# Substitutions in a minibinder against a CheY-like receiver domain

The target is the CheY-like receiver domain of a Pseudomonadota response regulator that also contains AAA-type ATPase and DNA-binding domains. The binding site is a hydrophobic patch, rimmed by charged side chains, formed by the domain's first helix and a neighbouring loop that leads into its last helix.

Target sequence: MINVLIVDDDELFRAMLEEMVRREGYQVRAVTNGNEALLAIARQPPDLIITDILMPEKDGIELIAELAQRDSRIPIIAVSGGRRAISLEFNLESAALMGVRATLPKPFTRDALRRAIAEALQ

Starting binder, 67 residues: QNYIPDDVREWIEDVYEETLRWIEEKLSGESEAVRRRAERIFKEFMEQYMRDLNEQERREAEERARQ

Computed backbone of the complex, before any changes:
Amino acid sequence: MINVLIVDDDELFRAMLEEMVRREGYQVRAVTNGNEALLAIARQPPDLIITDILMPEKDGIELIAELAQRDSRIPIIAVSGGRRAISLEFNLESAALMGVRATLPKPFTRDALRRAIAEALQ
Amino acid sequence: QNYIPDDVREWIEDVYEETLRWIEEKLSGESEAVRRRAERIFKEFMEQYMRDLNEQERREAEERARQ
């Protein structure tokens, strides 16, 4: 039984993403920021984290970096609001060292979500 | 002008309807005016999501045609 933790401060997208992931057959929890995510992880580690990296008050990059500092091996899918926004501040090599296994630009299809999850869990 | 496959569109529409039901339940204690405003906002969010997806599918179709 695979448990997914969603981290996103956008209430509408978070609700939609939670339903999308549930439809793929996973157990899912959703939280709104990196601090809530760290508490949720400590209480019950998920098998996969899906986090938006462009959150206004606590960004997903800080969460990703904190998990890497703790030697977390939980795979991470990074969701972005635009395809080009993260290339200058966040490169793929650094992302992989911090546990990011896939990126998923919004908007996405069912097939894109499935591929990202499969890539992240392999 | 529609580049979104039927099965993809149906999947997203099902997600939209279920998410809308959740939003309506969350706001069941609010006035009808508040609930209608929230439904309109979510509908506009989903319409934009679908327009962006259609543009993305259009661009990918054009890229495939060049190869």
């Amino acid at each position: 039984m695979i448990n997914v933790l969603i981290v996103d401060d956008d209430e509408l997208f978070r609700a939609m993403l939670e339903e999308m992931v549930r439809r793929e057959g996973y157990q899912v929890r959703a939280v709104t920021n990196g601090n809530e995510a760290l508490l949720a992880i400590a209480r019950q580690p998920p098998d996969l984290i899906i986090t938006d990296i462009l959150m206004p008050e606590k960004d997903g990059i800080e969460l990703i970096a904190e998990l890497a500092q703790r030697d977390s091996r939980i795979p991470i899918i990074a969701v972005s609001g635009g395809r080009r926004a993260i290339s200058l501040e966040f490169n793929l090599e650094s992302a992989a060292l911090m546990g990011v296994r896939a990126t998923l630009p919004k908007p996405f299809t069912r097939d894109a979500l499935r591929r990202a999850i499969a890539e992240a869990l392999q | 002008q529609n580049y979104i496959p039927d099965d993809v569109r149906e999947w997203i529409e099902d997600v939209y309807e279920e998410t809308l039901r959740w939003i309506e339940e969350k706001l069941s204690g609010e006035s009808e005016a508040v609930r209608r405003r929230a439904e309109r906002i979510f509908k506009e969010f989903m319409e934009q999501y679908m327009r962006d997806l259609n543009e993305q599918e259009r661009r990918e179709a054009e890229e495939r045609a060049r190869q």

All structures here are modelled, and every binding outcome is a prediction drawn from those models rather than a measurement.

The starting binder lays two helices across the site. From the first, Trp11, Val15, Glu18 and Thr19 meet the stretch around target Ala15, Glu19 and Met20. From the second, Phe42, Phe45, Met46 and Tyr49 cover target Leu12, Phe13 and Met16, while binder Tyr49, Asp52 and Leu53 gather around target Pro107. Each trial makes one substitution in the best binder so far, called the reference.

Trial 1. Tyr49His ranks far worse than the starting design. The tyrosine, on the binder's second helix, rests against target Met16 and Pro107 and hydrogen bonds to the backbone of target Phe108. With histidine the binder cannot be placed reliably, perhaps because the shorter, more polar side chain cannot both fill the space and reach that backbone.

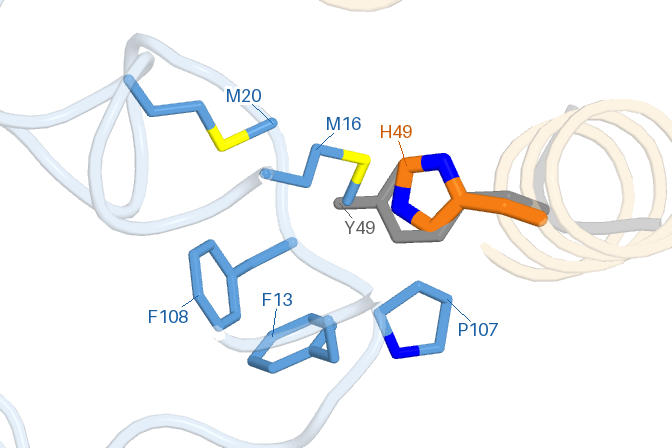
Binder Tyr49His, with the old side chain in gray, the new one in orange, and target residues including Met16, Pro107 and Phe108 in blue. Each close-up shows one of several predicted models, with close polar atoms joined by dashes; the discussion ignores those that don't recur across predictions.

Trial 2. Asp14Glu leaves predicted binding about the same. On the first helix, a backbone hydrogen bond with target Arg23 gives way to a salt bridge, and binder Tyr49 picks up target Phe13. An ion pair at the rim competes with water, so the exchange may be worth little. The reference keeps aspartate.

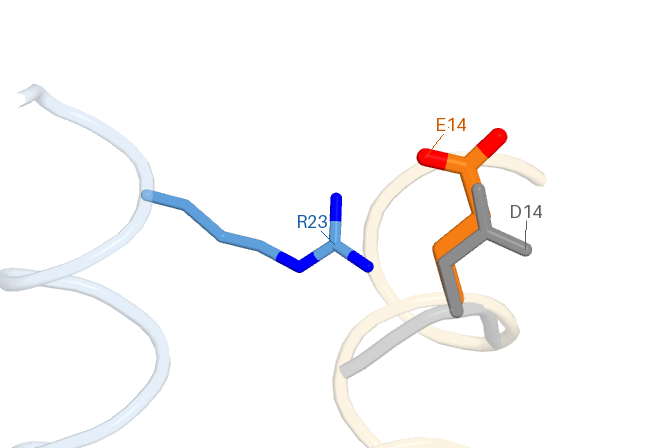
Binder Asp14Glu beside target Arg23.

Trial 3. Gln56Trp is predicted to impair binding. The second-helix glutamine only grazes target Pro107, and with tryptophan the arrangement of the complex becomes uncertain. The indole may be too bulky here, although the contacts do not establish a cause.

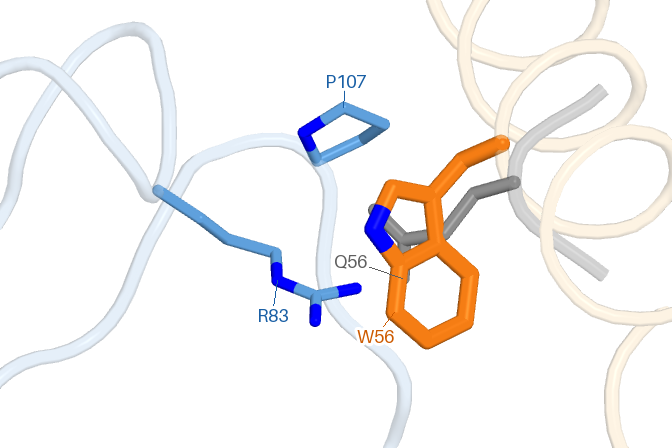
Binder Gln56Trp with target Arg83 and Pro107.

Trial 4. Glu57Leu ranks level with the reference and is not kept. Glutamate at this second-helix position brushes target Thr109, whereas leucine makes no lasting contact with the target. Simply replacing the charge with a hydrophobic group appears to offer nothing.

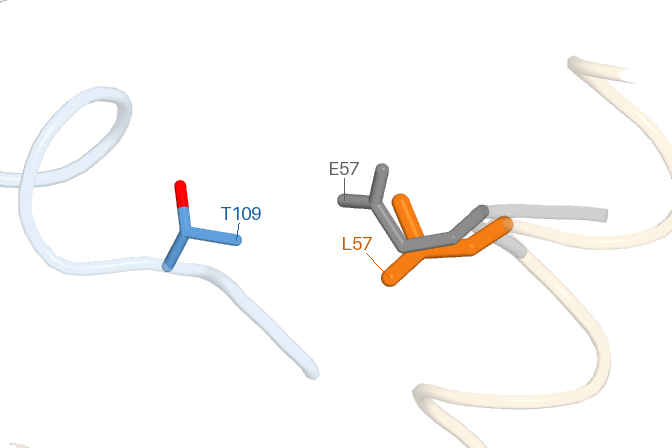
Binder Glu57Leu near target Thr109.

Trial 5. Glu18Tyr is expected to reduce affinity sharply. The first-helix glutamate lies against target Glu19, an apparently unfavorable pairing of like charges, yet the neutral tyrosine leaves no well-defined complex. The contacts do not explain this; the ring's bulk or the loss of a helix-favoring residue might contribute.

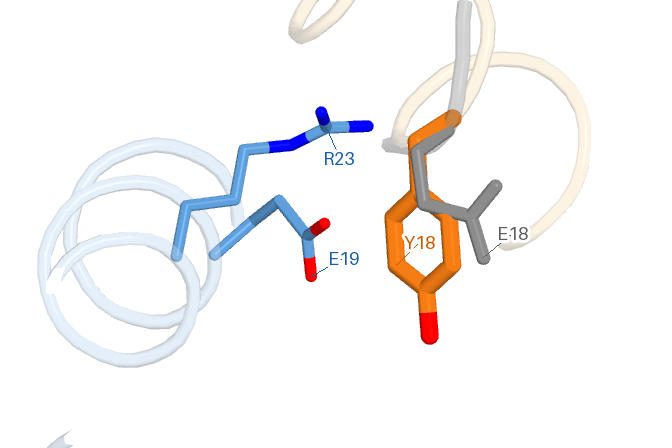
Binder Glu18Tyr with target Glu19 and Arg23.

Trial 6. Glu57Phe is predicted to improve binding, and the variant becomes the reference. Phenylalanine settles against target Thr109, which glutamate hardly reached. Since leucine also removed the charge without benefit, the gain probably comes from the broad ring meeting the nonpolar part of the threonine.

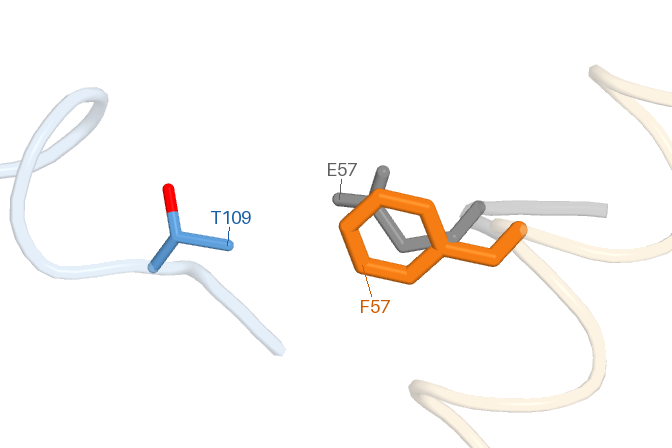
Binder Glu57Phe near target Thr109.

Trial 7. Thr19Ile ranks worse than the new reference. Threonine on the first helix sits against target Ala15, while isoleucine contacts target Met16 and Glu19 instead. The larger side chain may disturb a close fit between the helices, so reaching different neighbours need not mean better packing.

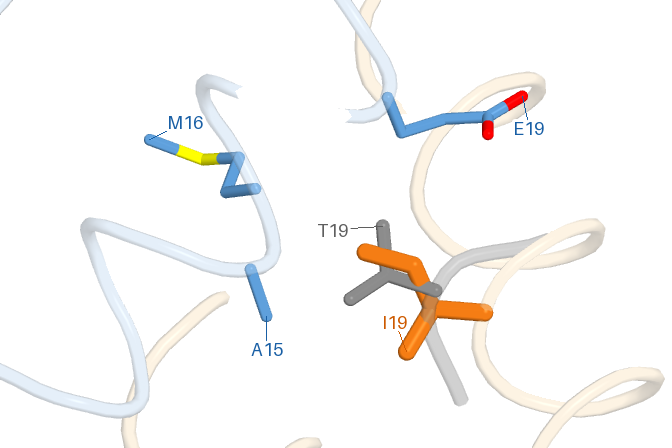
Binder Thr19Ile with target Ala15, Met16 and Glu19.

Trial 8. Tyr49Val is predicted to bind far worse. The tyrosine's contacts with target Met16, Pro107 and Phe108 give way to a complex that cannot be modelled with confidence. Valine is hydrophobic, but it has no hydroxyl and is presumably too short to bridge the target's helix and loop.

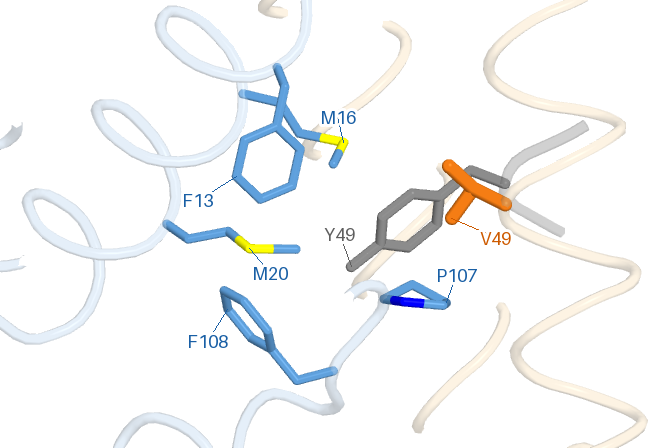
Binder Tyr49Val among target Phe13, Met16, Met20, Pro107 and Phe108.

Trial 9. Trp11Thr is predicted to diminish binding greatly. From the first helix, the indole spans target Met20, Thr109 and Arg110, tying together both sides of the site. The threonine variant has no dependable placement, probably because so small a residue leaves that surface uncovered.

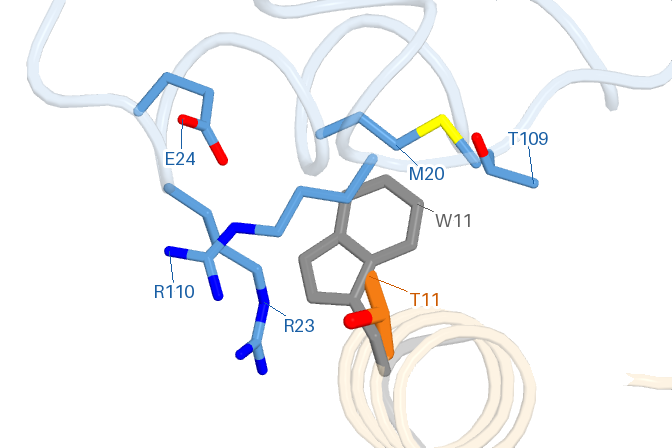
Binder Trp11Thr, laid onto the earlier design's pose, with target residues including Met20, Thr109 and Arg110.

Trial 10. With Val15Phe, the design ranks far worse. Valine tucks against target Glu19 and Met20, and phenylalanine leaves the binding mode unresolved. The likely reason is steric: the binder's first helix seems to run too close to the target here to admit a ring.

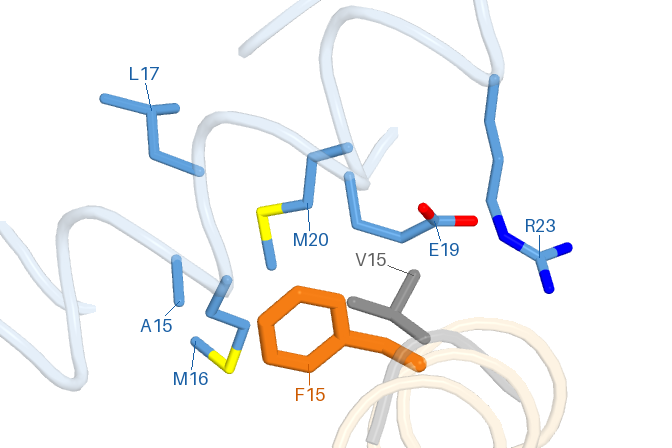
Binder Val15Phe, superimposed on the earlier design's pose, with target residues including Met16, Glu19 and Met20.

Trial 11. Ile41Arg is expected to enhance affinity, and it joins Phe57 in the reference. The second-helix isoleucine makes only glancing contact with target Leu12. Arginine lies along that leucine and forms a salt bridge with target Glu11. Its aliphatic stem and charged tip seem well suited to a spot where the hydrophobic patch meets an acidic edge.

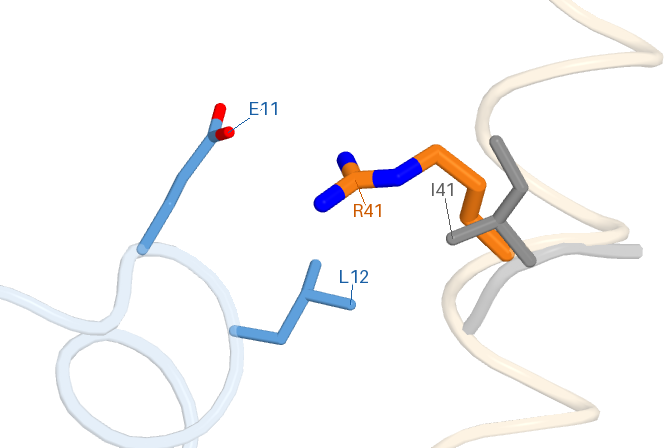
Binder Ile41Arg with target Glu11 and Leu12.

Trial 12. Tyr49Ile is predicted to impair binding severely. In the current reference, tyrosine contacts target Phe13, Met16 and Pro107 and keeps its hydrogen bond to the Phe108 backbone. Isoleucine, like histidine and valine, yields no trustworthy complex. The position appears to need tyrosine's reach, ring and hydroxyl, though these variants do not separate their contributions.

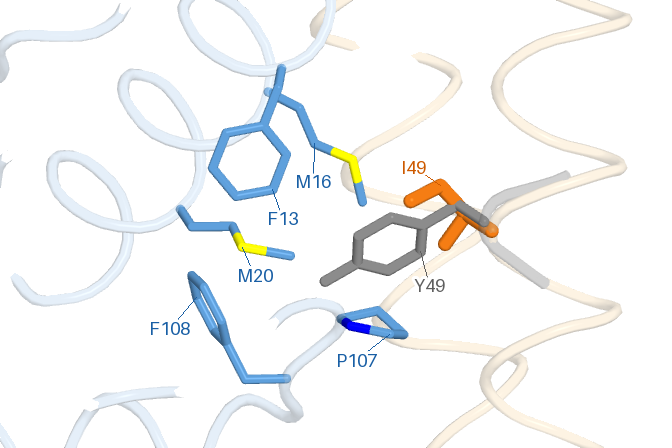
Binder Tyr49Ile among target Phe13, Met16, Met20, Pro107 and Phe108.

Trial 13. Asp14Trp ranks far worse than the reference. Tryptophan leans against target Arg23 in place of the backbone hydrogen bond, and binder Val15 loses contact with target Glu19. Accommodating the indole may shift the first helix at the expense of existing packing.

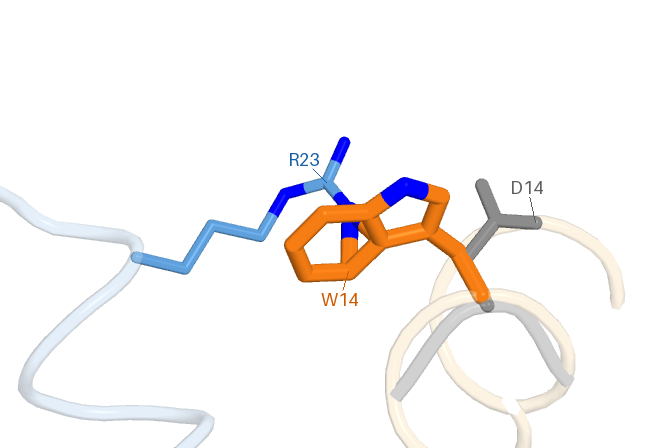
Binder Asp14Trp beside target Arg23.

Trial 14. Ile12Phe is predicted to boost binding and is carried forward with Arg41 and Phe57. Isoleucine has no consistent target contact, whereas phenylalanine reaches from the first helix to target Met20 and Thr109. Its neighbours adjust: binder Trp11 trades target Thr109 for Arg23, and binder Leu53 gains contact with that threonine as binder Val8 loses it. Binder Asp14 also gives up its hydrogen bond to target Arg23. Filling the space between the target's helix and loop plausibly outweighs these losses.

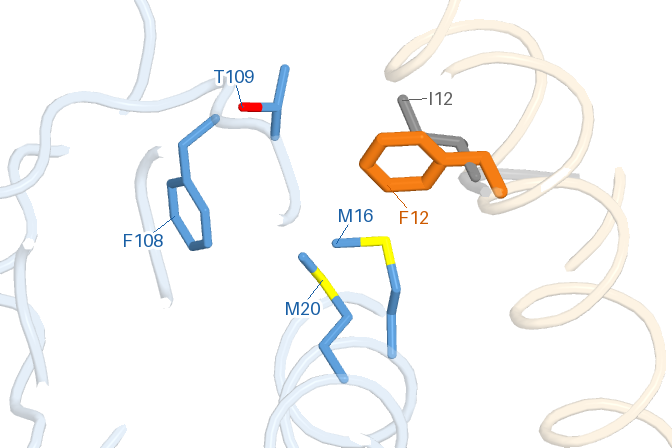
Binder Ile12Phe with target Met16, Met20, Phe108 and Thr109.

Trial 15. Asp14Trp, now made in the reference containing Phe12, is predicted to bind worse, though the drop is smaller than before. Aspartate now only skims target Arg23. Tryptophan rests against that arginine, but binder Trp11 loses it, and binder Val15 again parts from target Glu19. With no hydrogen bond left to lose, the penalty points to disturbed packing nearby.

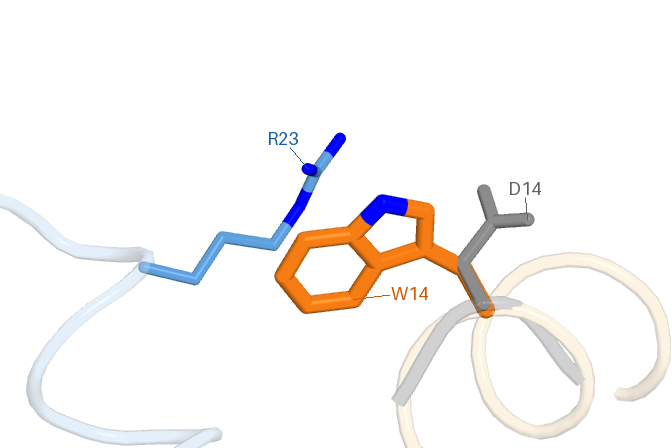
Binder Asp14Trp with target Arg23.

Trial 16. Gln56Ala has essentially no effect on expected affinity, and the reference stands. The glutamine's marginal contact with target Pro107 disappears, and alanine makes no persistent one of its own. This side chain seems to contribute little, tolerating truncation but not the bulk of tryptophan.

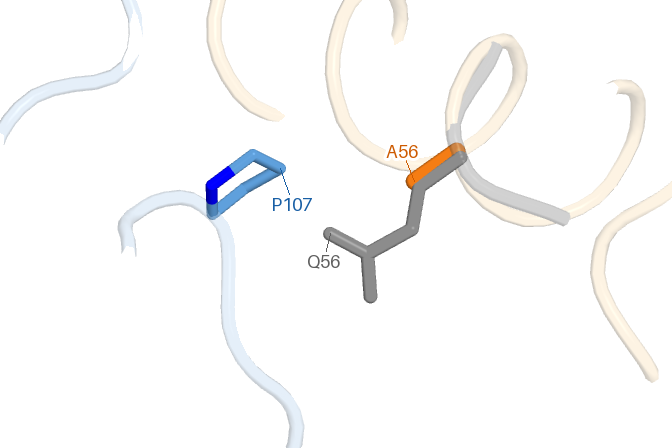
Binder Gln56Ala near target Pro107.

Trial 17. Phe42Trp ranks about the same as the reference, so phenylalanine stays. Both rings contact target Leu12 from the second helix, and tryptophan also reaches target Met16. Binder Phe45, Met46 and Tyr49 already cover that methionine, which may be why the added contact brings no clear gain.

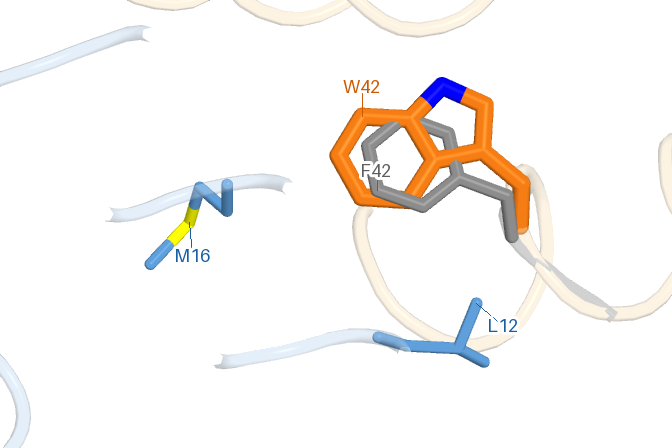
Binder Phe42Trp with target Leu12 and Met16.

The best design overall is the reference from trial 14, Ile12Phe + Ile41Arg + Glu57Phe. It ranks far better than the start, and its interface is modelled with confidence.

Final binder: QNYIPDDVREWFEDVYEETLRWIEEKLSGESEAVRRRAERRFKEFMEQYMRDLNEQFRREAEERARQ

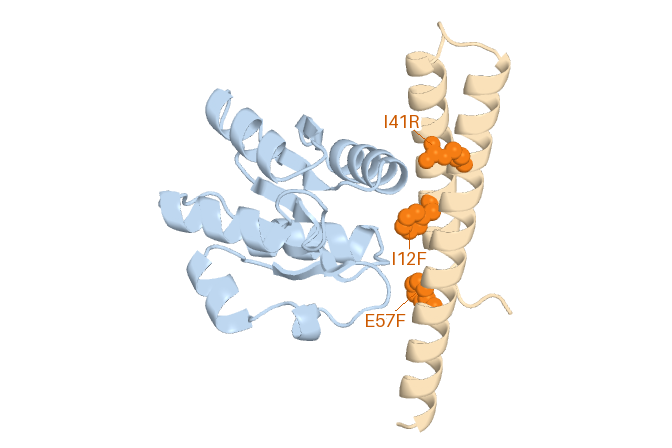
The whole final complex, with the target in pale blue, the binder in pale orange, and the side chains that differ from the start as orange spheres.

Against this target, the predictions favor an aromatic core bridging the first helix and the neighbouring loop. Binder position 49 calls for tyrosine, set against target Phe13, Met16 and Pro107 and hydrogen bonded to the Phe108 backbone. Binder position 11 favors a broad tryptophan over target Met20, Arg23 and Arg110. Phenylalanine at binder position 12 links target Met20 to Thr109, and another at 57 adds cover over that threonine. Binder Phe45 and Met46 complete the modelled core but are untested, while position 42 accepts phenylalanine or tryptophan. At the rim, arginine at binder position 41 suits target Glu11 and Leu12.

The predictions disfavor shrinking binder Trp11 or Tyr49, and equally they warn against adding bulk along the rest of the first helix's contact face. There, binder Val15 and Thr19 fare better than the larger replacements tried, and acidic residues at 14 and 18 fare better than the aromatics tried. Binder position 56 tolerates glutamine or alanine, but tryptophan is best avoided. Added rings are predicted to help where they reach nonpolar target surface that the previous side chain largely missed.